Student: What surface of the target does this binder cover?

Tutor: It covers one face of a helix, the loop that follows it, and part of a helix near the C-terminus. The target is a ribosomal protein eL8/eL30/eS12/Gadd45 domain-containing protein from Bacilli. Every structure and binding effect here is predicted by a model, with no assay behind it.

Student: The target sequence is: MHDNRQKVLNLLGLARRANKLVTGQDLVLAAIRKQKVALVFLAHDGGASSQKKFTDKAHFYQIPLVTDFTRDELTNATGMARSVIGVNDQGFAKQMKAYLRKQEDDT

The starting minibinder, 81 residues long, is: SEYEEKLEREQRELLEEIVREAKSGREAAAKLIRAYNAAKFFFPKKKRKELFTKPVRAALEKFPDDPEAQRRLRELLREVQ

Predicted structure:
């Protein structure tokens, strides 16, 4: 629950330091379209237009989309003021999805 | 909501296209499994069961002569249900 959320945020910080993140709306959208991103984080407290745009594209291209976190949580985890973040490393994405999948299965 | 219904409709269309356009059981199985794993991030389990049961069964029926595809699709069907 809370523990798994923090583990995901910690992994985001590690992925940033390993240069395994894609940031910037246009770059993340391009990575989604090209299947060059394994997982996308979209802050749930962003604007409605941005939420719909990224949800539509991630769903269309079947890229896992995580909306569990606020912009502040993502910013604090990565040190970057971003509301959308792509993870372009399969290893990091697999670990993050495993923590998130465990929470989903419990409910 | 109307937006959730739009996503569900689009998901159904994608799954129907996967089964219709697949040239082999291997392709159908791979694409349906990938779609299901991604769907975990868009739909709750009850909705995924509603969306995936028919397409997975259709793929099983369409490619009966591929034992590996049959195995993978039956495993997926069990997870869907």
């Amino acid at each position: 629950m809370h523990d798994n959320r923090q583990k995901v945020l910690n992994l985001l910080g590690l992925a940033r330091r390993a240069n395994k993140l894609v940031t910037g709306q246009d770059l993340v959208l391009a990575a989604i379209r090209k299947q060059k991103v394994a997982l996308v984080f979209l802050a749930h407290d962003g604007g409605a237009s941005s939420q719909k745009k990224f949800t539509d594209k991630a769903h269309f291209y079947q890229i896992p989309l995580v909306t569990d976190f606020t912009r502040d949580e993502l910013t604090n985890a990565t040190g970057m003021a971003r509301s959308v973040i792509g993870v372009n490393d399969q290893g990091f994405a697999k670990q993050m999805k495993a923590y998130l999948r465990k929470q989903e299965d419990d409910t | 909501s109307e937006y959730e219904e739009k996503l569900e409709r689009e998901q159904r269309e994608l799954l129907e296209e996967i089964v219709r356009e697949a040239k082999s059981g291997r392709e159908a199985a791979a694409k349906l499994i990938r779609a299901y794993n991604a769907a975990k991030f868009f739909f709750p389990k009850k909705k995924r069961k509603e969306l995936f049961t028919k397409p997975v069964r259709a793929a099983l029926e369409k490619f009966p002569d591929d034992p590996e595809a049959q195995r993978r699709l039956r495993e997926l069907l069990r997870e869907v249900q």

Binder Y3, in helix 1, rests against target K52, T55 and D56 and hydrogen-bonds to D56. Does Y3R damage the interface?

Tutor: No, binding is predicted to hold about level. Arginine keeps only the contact with target K52, which suggests that the tyrosine's other interactions are dispensable. With no gain, the starting sequence remains the working design.

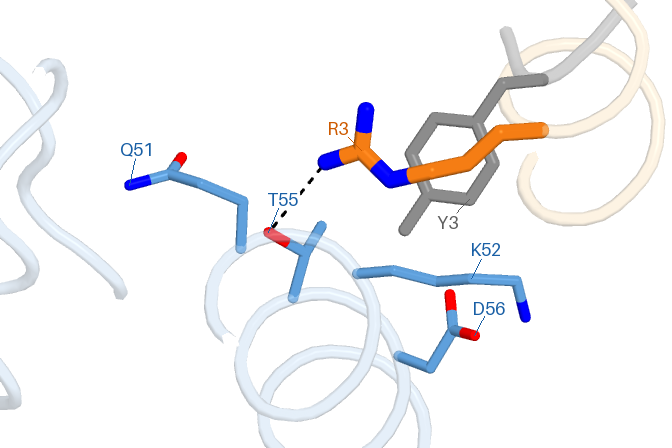
Y3R is shown near target Q51, K52, T55 and D56, with the old side chain gray, the new one orange and target residues blue. Dashes in these pictures mark polar contacts in a single prediction; only those that persist from model to model count as bonds in the text.

Student: Binder Q11, also in helix 1, hydrogen-bonds to target H59. Should I prioritize Q11W?

Tutor: No, predicted binding falls sharply. The model finds no reliable placement for this variant, so its contacts are unknown. Tryptophan may be too bulky to replace a slim polar side chain here.

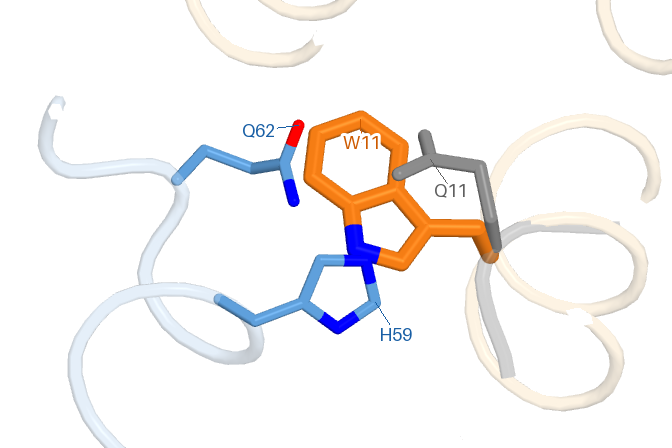
Q11W is overlaid on the earlier design's pose beside target H59 and Q62.

Student: What is the net effect of pairing Q11Y, at that same H59 contact, with R48N, where the binder's helix 3 forms a salt bridge to target E104?

Tutor: A large predicted loss, with no trustworthy bound arrangement. Both substitutions could remove polar interactions, but their effects cannot be separated.

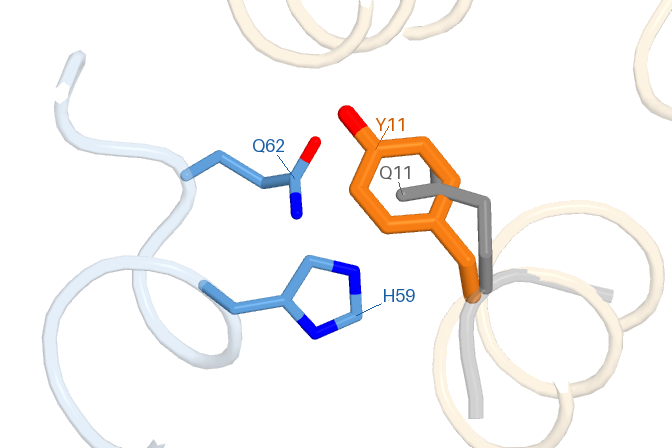
Q11Y is overlaid on the earlier design's pose beside target H59 and Q62.

Student: Binder K40, in helix 2, sits close to another positive charge, target R101. Does K40V make a better or a worse binder?

Tutor: A better one, the model predicts, so K40V enters the working design. Valine lies against target R101, and binder F42 gains contact with target T55. The likely benefit is that charge repulsion gives way to nonpolar packing.

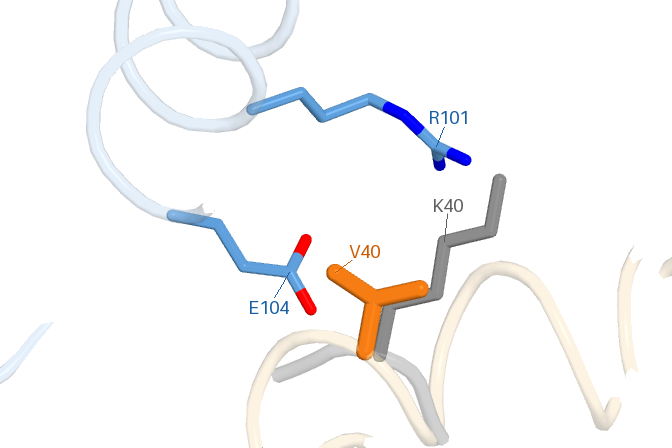
K40V is shown with target R101 and E104.

Student: Binder L7 in helix 1 touches target H59, while binder F42 in helix 2 nestles among target T55, A58, H59 and L65. What does L7R with F42I do to engagement?

Tutor: Engagement is expected to be far weaker, and no dependable complex emerges. Adding a charge and removing a ring could each disturb the packing around target H59, so neither takes the blame alone.

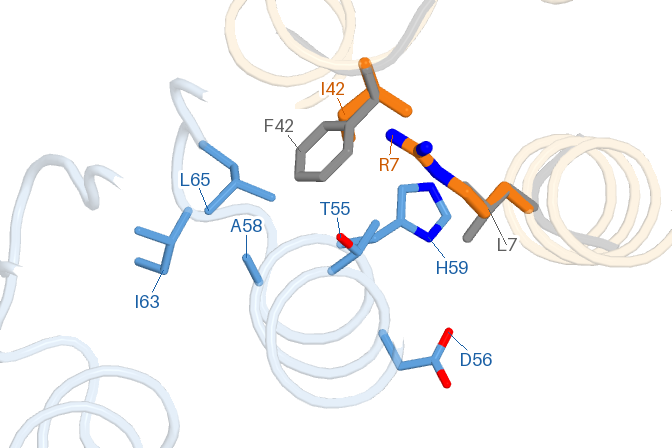
L7R and F42I are overlaid on the earlier design's pose near target T55, D56, A58, H59, I63 and L65.

Student: Would F42Y alone, at that same patch, loosen the binder's hold?

Tutor: No, the modelled hold is about unchanged, and the working design keeps phenylalanine. Tyrosine still meets target A58, H59 and L65, and adds hydrogen bonds to the backbone of A58, H59 and I63. Its contact with target T55 goes, as does binder F43's with H59, so gains and losses may cancel.

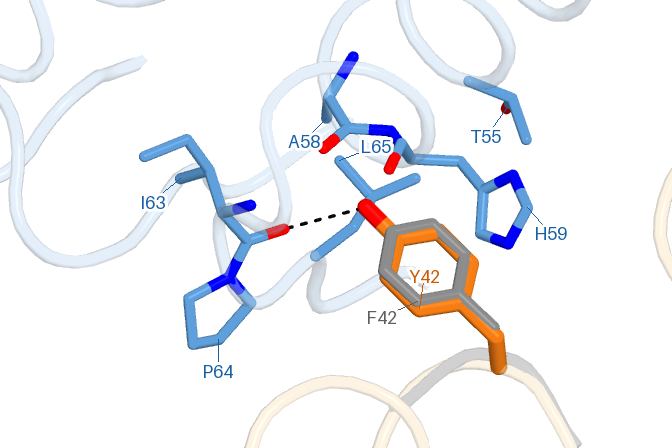
F42Y is shown with target T55, A58, H59, I63, P64 and L65.

Student: Binder A38, in helix 2, sits against target Q62. Does A38S harm the interface?

Tutor: Yes, predicted binding suffers. Serine still touches Q62, but binder F41 loses contact with target L100. A hydroxyl pays a price for leaving water, and this one may find no hydrogen bond to repay it.

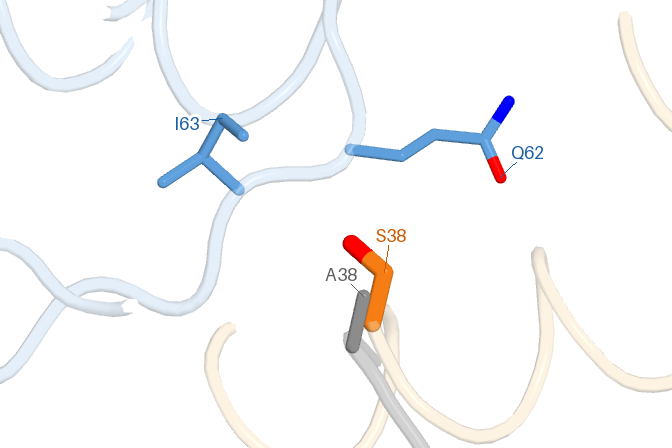
A38S is shown with target Q62 and I63.

Student: Should L7K, replacing the binder leucine that leans on target H59, be high on my list?

Tutor: No, move it down, because computed binding falls. Lysine only grazes target T55 and H59, and the salt bridge from binder K6 to target D56 disappears. A flexible, charged chain seems a poor replacement for leucine's compact packing.

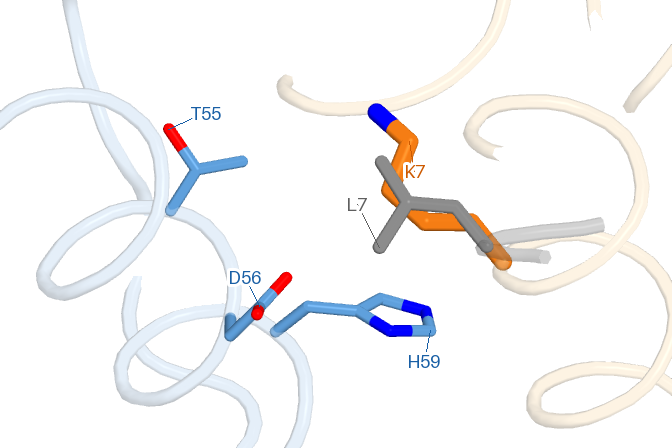
L7K is shown with target T55, D56 and H59.

Student: Returning to binder F42 and its contacts with target T55, A58, H59 and L65, what is the net effect of F42H?

Tutor: A large loss in predicted binding. Histidine keeps all those partners but T55 and hydrogen-bonds to the backbone of target I63, while binder L7's backbone bonds to target H59. These contacts do not explain so large a drop. Perhaps the smaller, more polar ring fills the site less well.

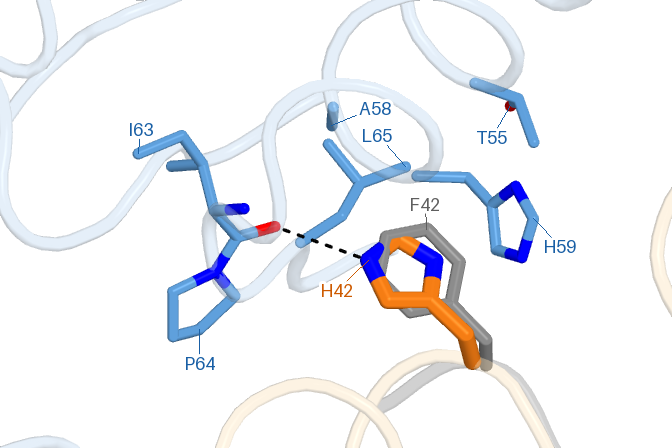
F42H is shown with target T55, A58, H59, I63, P64 and L65.

Student: Binder K45, in helix 3, just brushes target E104. Is the K45R variant better or worse?

Tutor: Neither, as the prediction stays comparable. Arginine makes no lasting contact with the target, so this looks like an exchange of like charges at the rim. The working design keeps lysine.

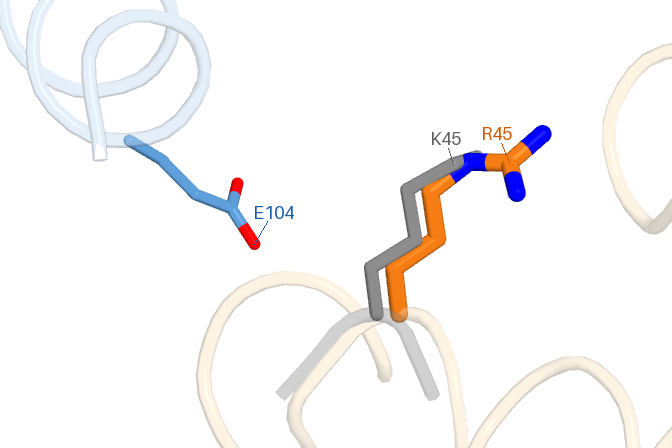
K45R is shown with target E104.

Student: Binder K6 in helix 1 pairs with target D56, and binder F41 in helix 2 lies against target P64, V66, K97 and L100. What do you predict for K6R with F41V?

Tutor: I predict much weaker engagement, with no binding geometry to rely on. Valine plausibly cannot span the patch that phenylalanine covers, whereas arginine preserves the charge, but the pair does not isolate either effect.

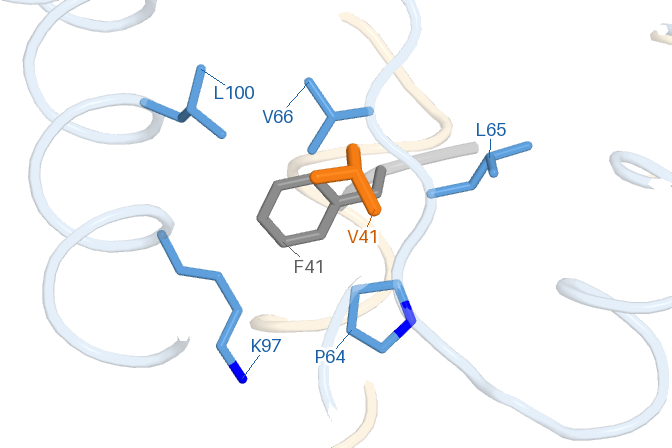
F41V is shown with target P64, L65, V66, K97 and L100.

Student: Binder N37, in helix 2, scarcely reaches target R101. Would you expect N37D to loosen the hold?

Tutor: No, it is predicted to tighten it, and N37D joins K40V in the working design. Aspartate has no consistent target contact in this variant, so direct contacts do not explain the gain. Its negative charge may be attracted to target K97 and R101.

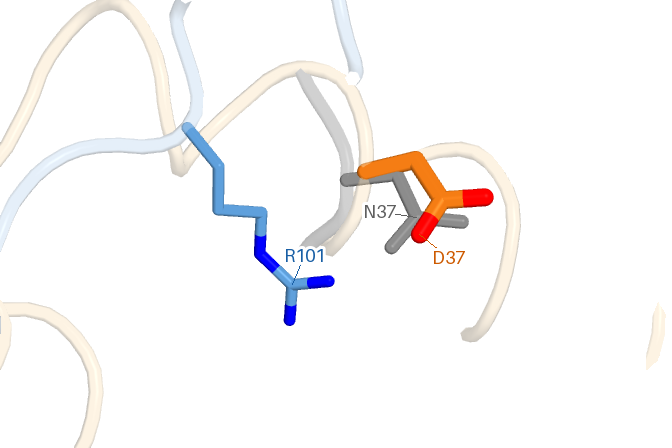
N37D is shown with target R101.

Student: Does L7F, at the binder leucine beside target H59, damage the interface?

Tutor: Yes, modelled binding suffers badly. Phenylalanine touches target T55 as well as H59, so lost contact is not the explanation. Taken with L7K, this suggests that the site needs leucine's shape as well as its nonpolar character.

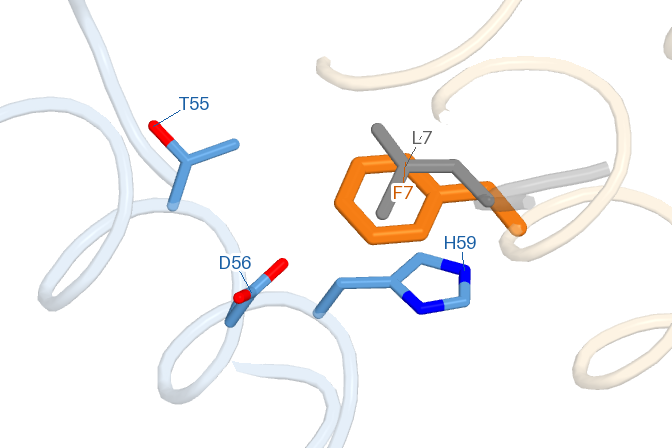
L7F is shown with target T55, D56 and H59.

Student: Binder P44, in the loop after helix 2, has no regular partner on the target. Is P44V worth prioritizing?

Tutor: No, predicted binding drops, even though valine reaches target D105. Proline restricts the backbone, and it may help hold the binder's neighboring aromatic residues in place.

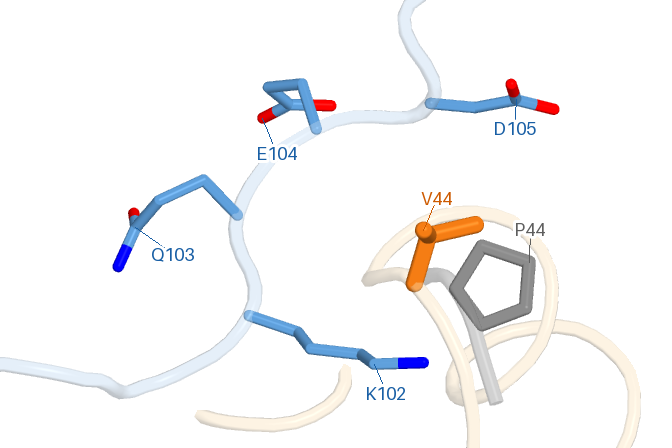
P44V is shown with target K102, Q103, E104 and D105.

Student: Binder K6 makes its salt bridge to target D56, and binder L7 rests on target H59. What is the net result of K6E with L7E?

Tutor: A heavy loss in computed binding, without a credible docked structure. Either glutamate could repel target D56, and the leucine's packing is presumably lost too, but their shares are unknown.

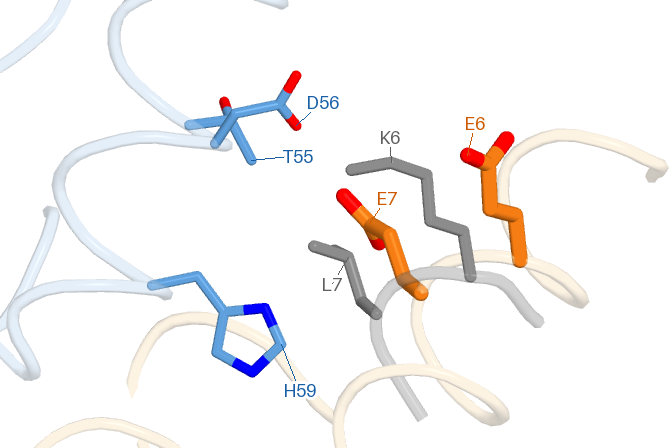
K6E and L7E are shown with target T55, D56 and H59.

Student: Does F42S, replacing the binder ring among target T55, A58, H59 and L65, give a better or a worse binder?

Tutor: A far worse one by prediction, and the model cannot settle on how it binds. Serine probably leaves most of the ring's space empty, consistent with histidine also being inadequate there.

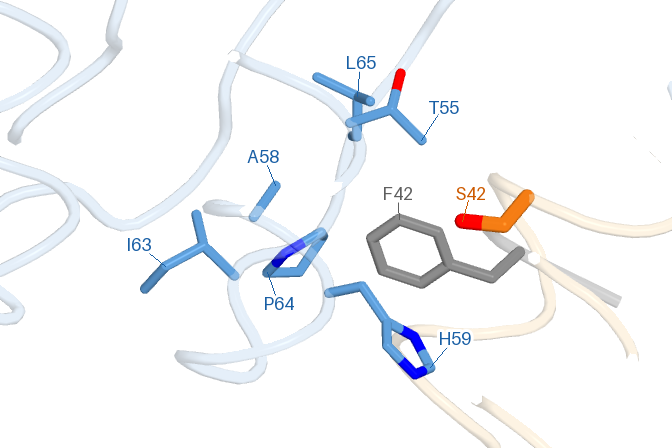
F42S is shown with target T55, A58, H59, I63, P64 and L65.

Student: How does engagement respond to L7Y with P44I, changing the binder leucine on target H59 and the loop proline that lacks a steady partner?

Tutor: It is expected to weaken greatly, and the bound arrangement is uncertain. L7F and P44V each fare poorly alone, so both the aromatic ring and the loss of proline could contribute.

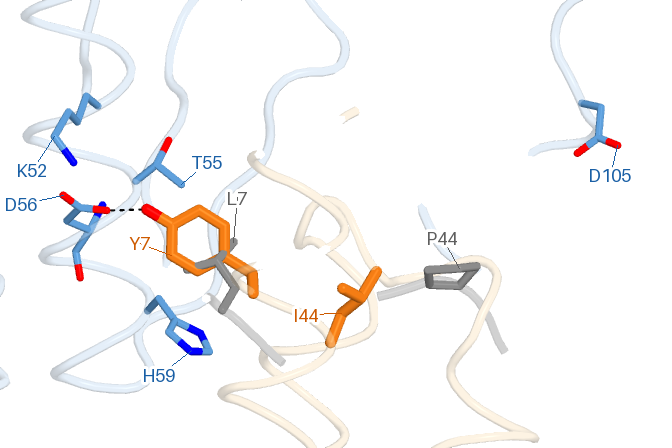
L7Y and P44I are shown with target K52, T55, D56, H59 and D105.

Student: Binder L14, in helix 1, touches target Q62, and binder F42 still meets target T55, A58, H59 and L65. Would L14I with F42Y loosen the hold?

Tutor: No, the predicted hold is much tighter, and both enter the working design. Isoleucine reaches target F60 as well as Q62. Tyrosine lies against target A58, H59 and L65 and hydrogen-bonds to the backbone of H59 and I63. Binder E10 also gains a hydrogen bond to target H59 and packs against H59 and F60.

F42Y alone is about neutral before N37D is present, so the gain may come from L14I or from the combination, perhaps through a better seating of helix 1. No variant isolates L14I.

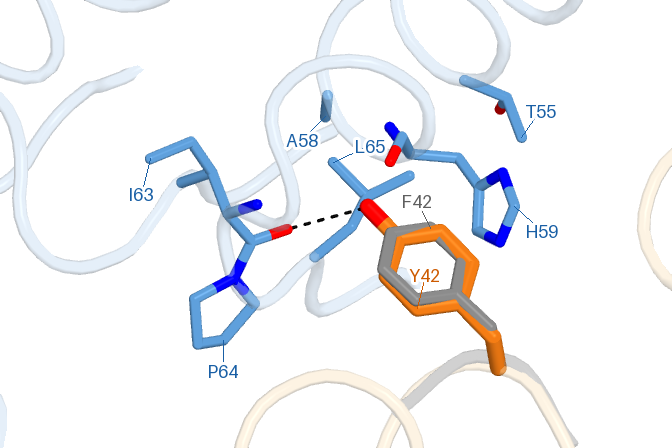
F42Y is shown with target T55, A58, H59, I63, P64 and L65.

Student: Which design is best overall?

Tutor: The one carrying L14I, N37D, K40V and F42Y. It is predicted to bind far better than the start, and its interface is modelled with confidence.

Its sequence is: SEYEEKLEREQREILEEIVREAKSGREAAAKLIRAYDAAVFYFPKKKRKELFTKPVRAALEKFPDDPEAQRRLRELLREVQ

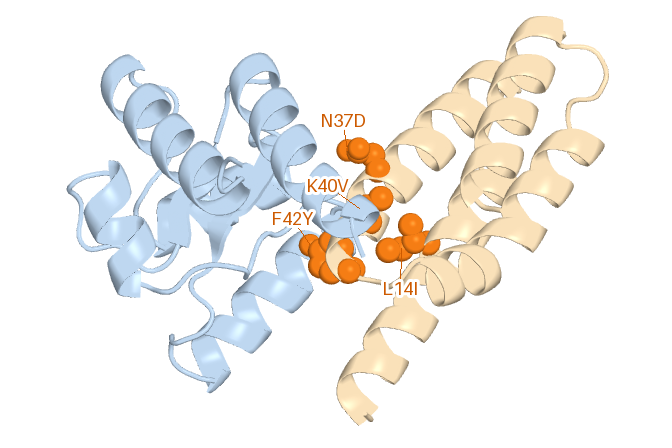
The whole final complex shows the target in pale blue and the binder in pale orange, with side chains that differ from the start as orange spheres.

Student: So what does this target want from a binder?

Tutor: The predictions favor close, well-shaped packing around target H59 and the loop after it. On the binder, that means leucine at 7, phenylalanine or tyrosine at 42, and alanine at 38, with isoleucine at 14 accompanying tyrosine in the best design. Binder E10 and Q11 supply hydrogen bonds to target H59. Binder F41 spans target P64, V66, K97 and L100 and seems worth keeping, though its only replacement comes paired with another substitution.

Near the target's positive K97 and R101, the predictions favor a small nonpolar residue at binder position 40 and an acid at 37. In the final complex, binder D37 forms salt bridges with both. Binder K6 and R48 keep their charge pairs with target D56 and E104, although their separate value is unknown, and binder positions 3 and 45 tolerate arginine without benefit.

The predictions argue against lysine or an aromatic ring at binder position 7, a bulky ring at 11, serine at 38, a positive charge at 40, smaller polar residues at 42, and trading the proline at 44 for a branched side chain. An added contact is not enough, since the side chain apparently has to suit the shape and charge of its site.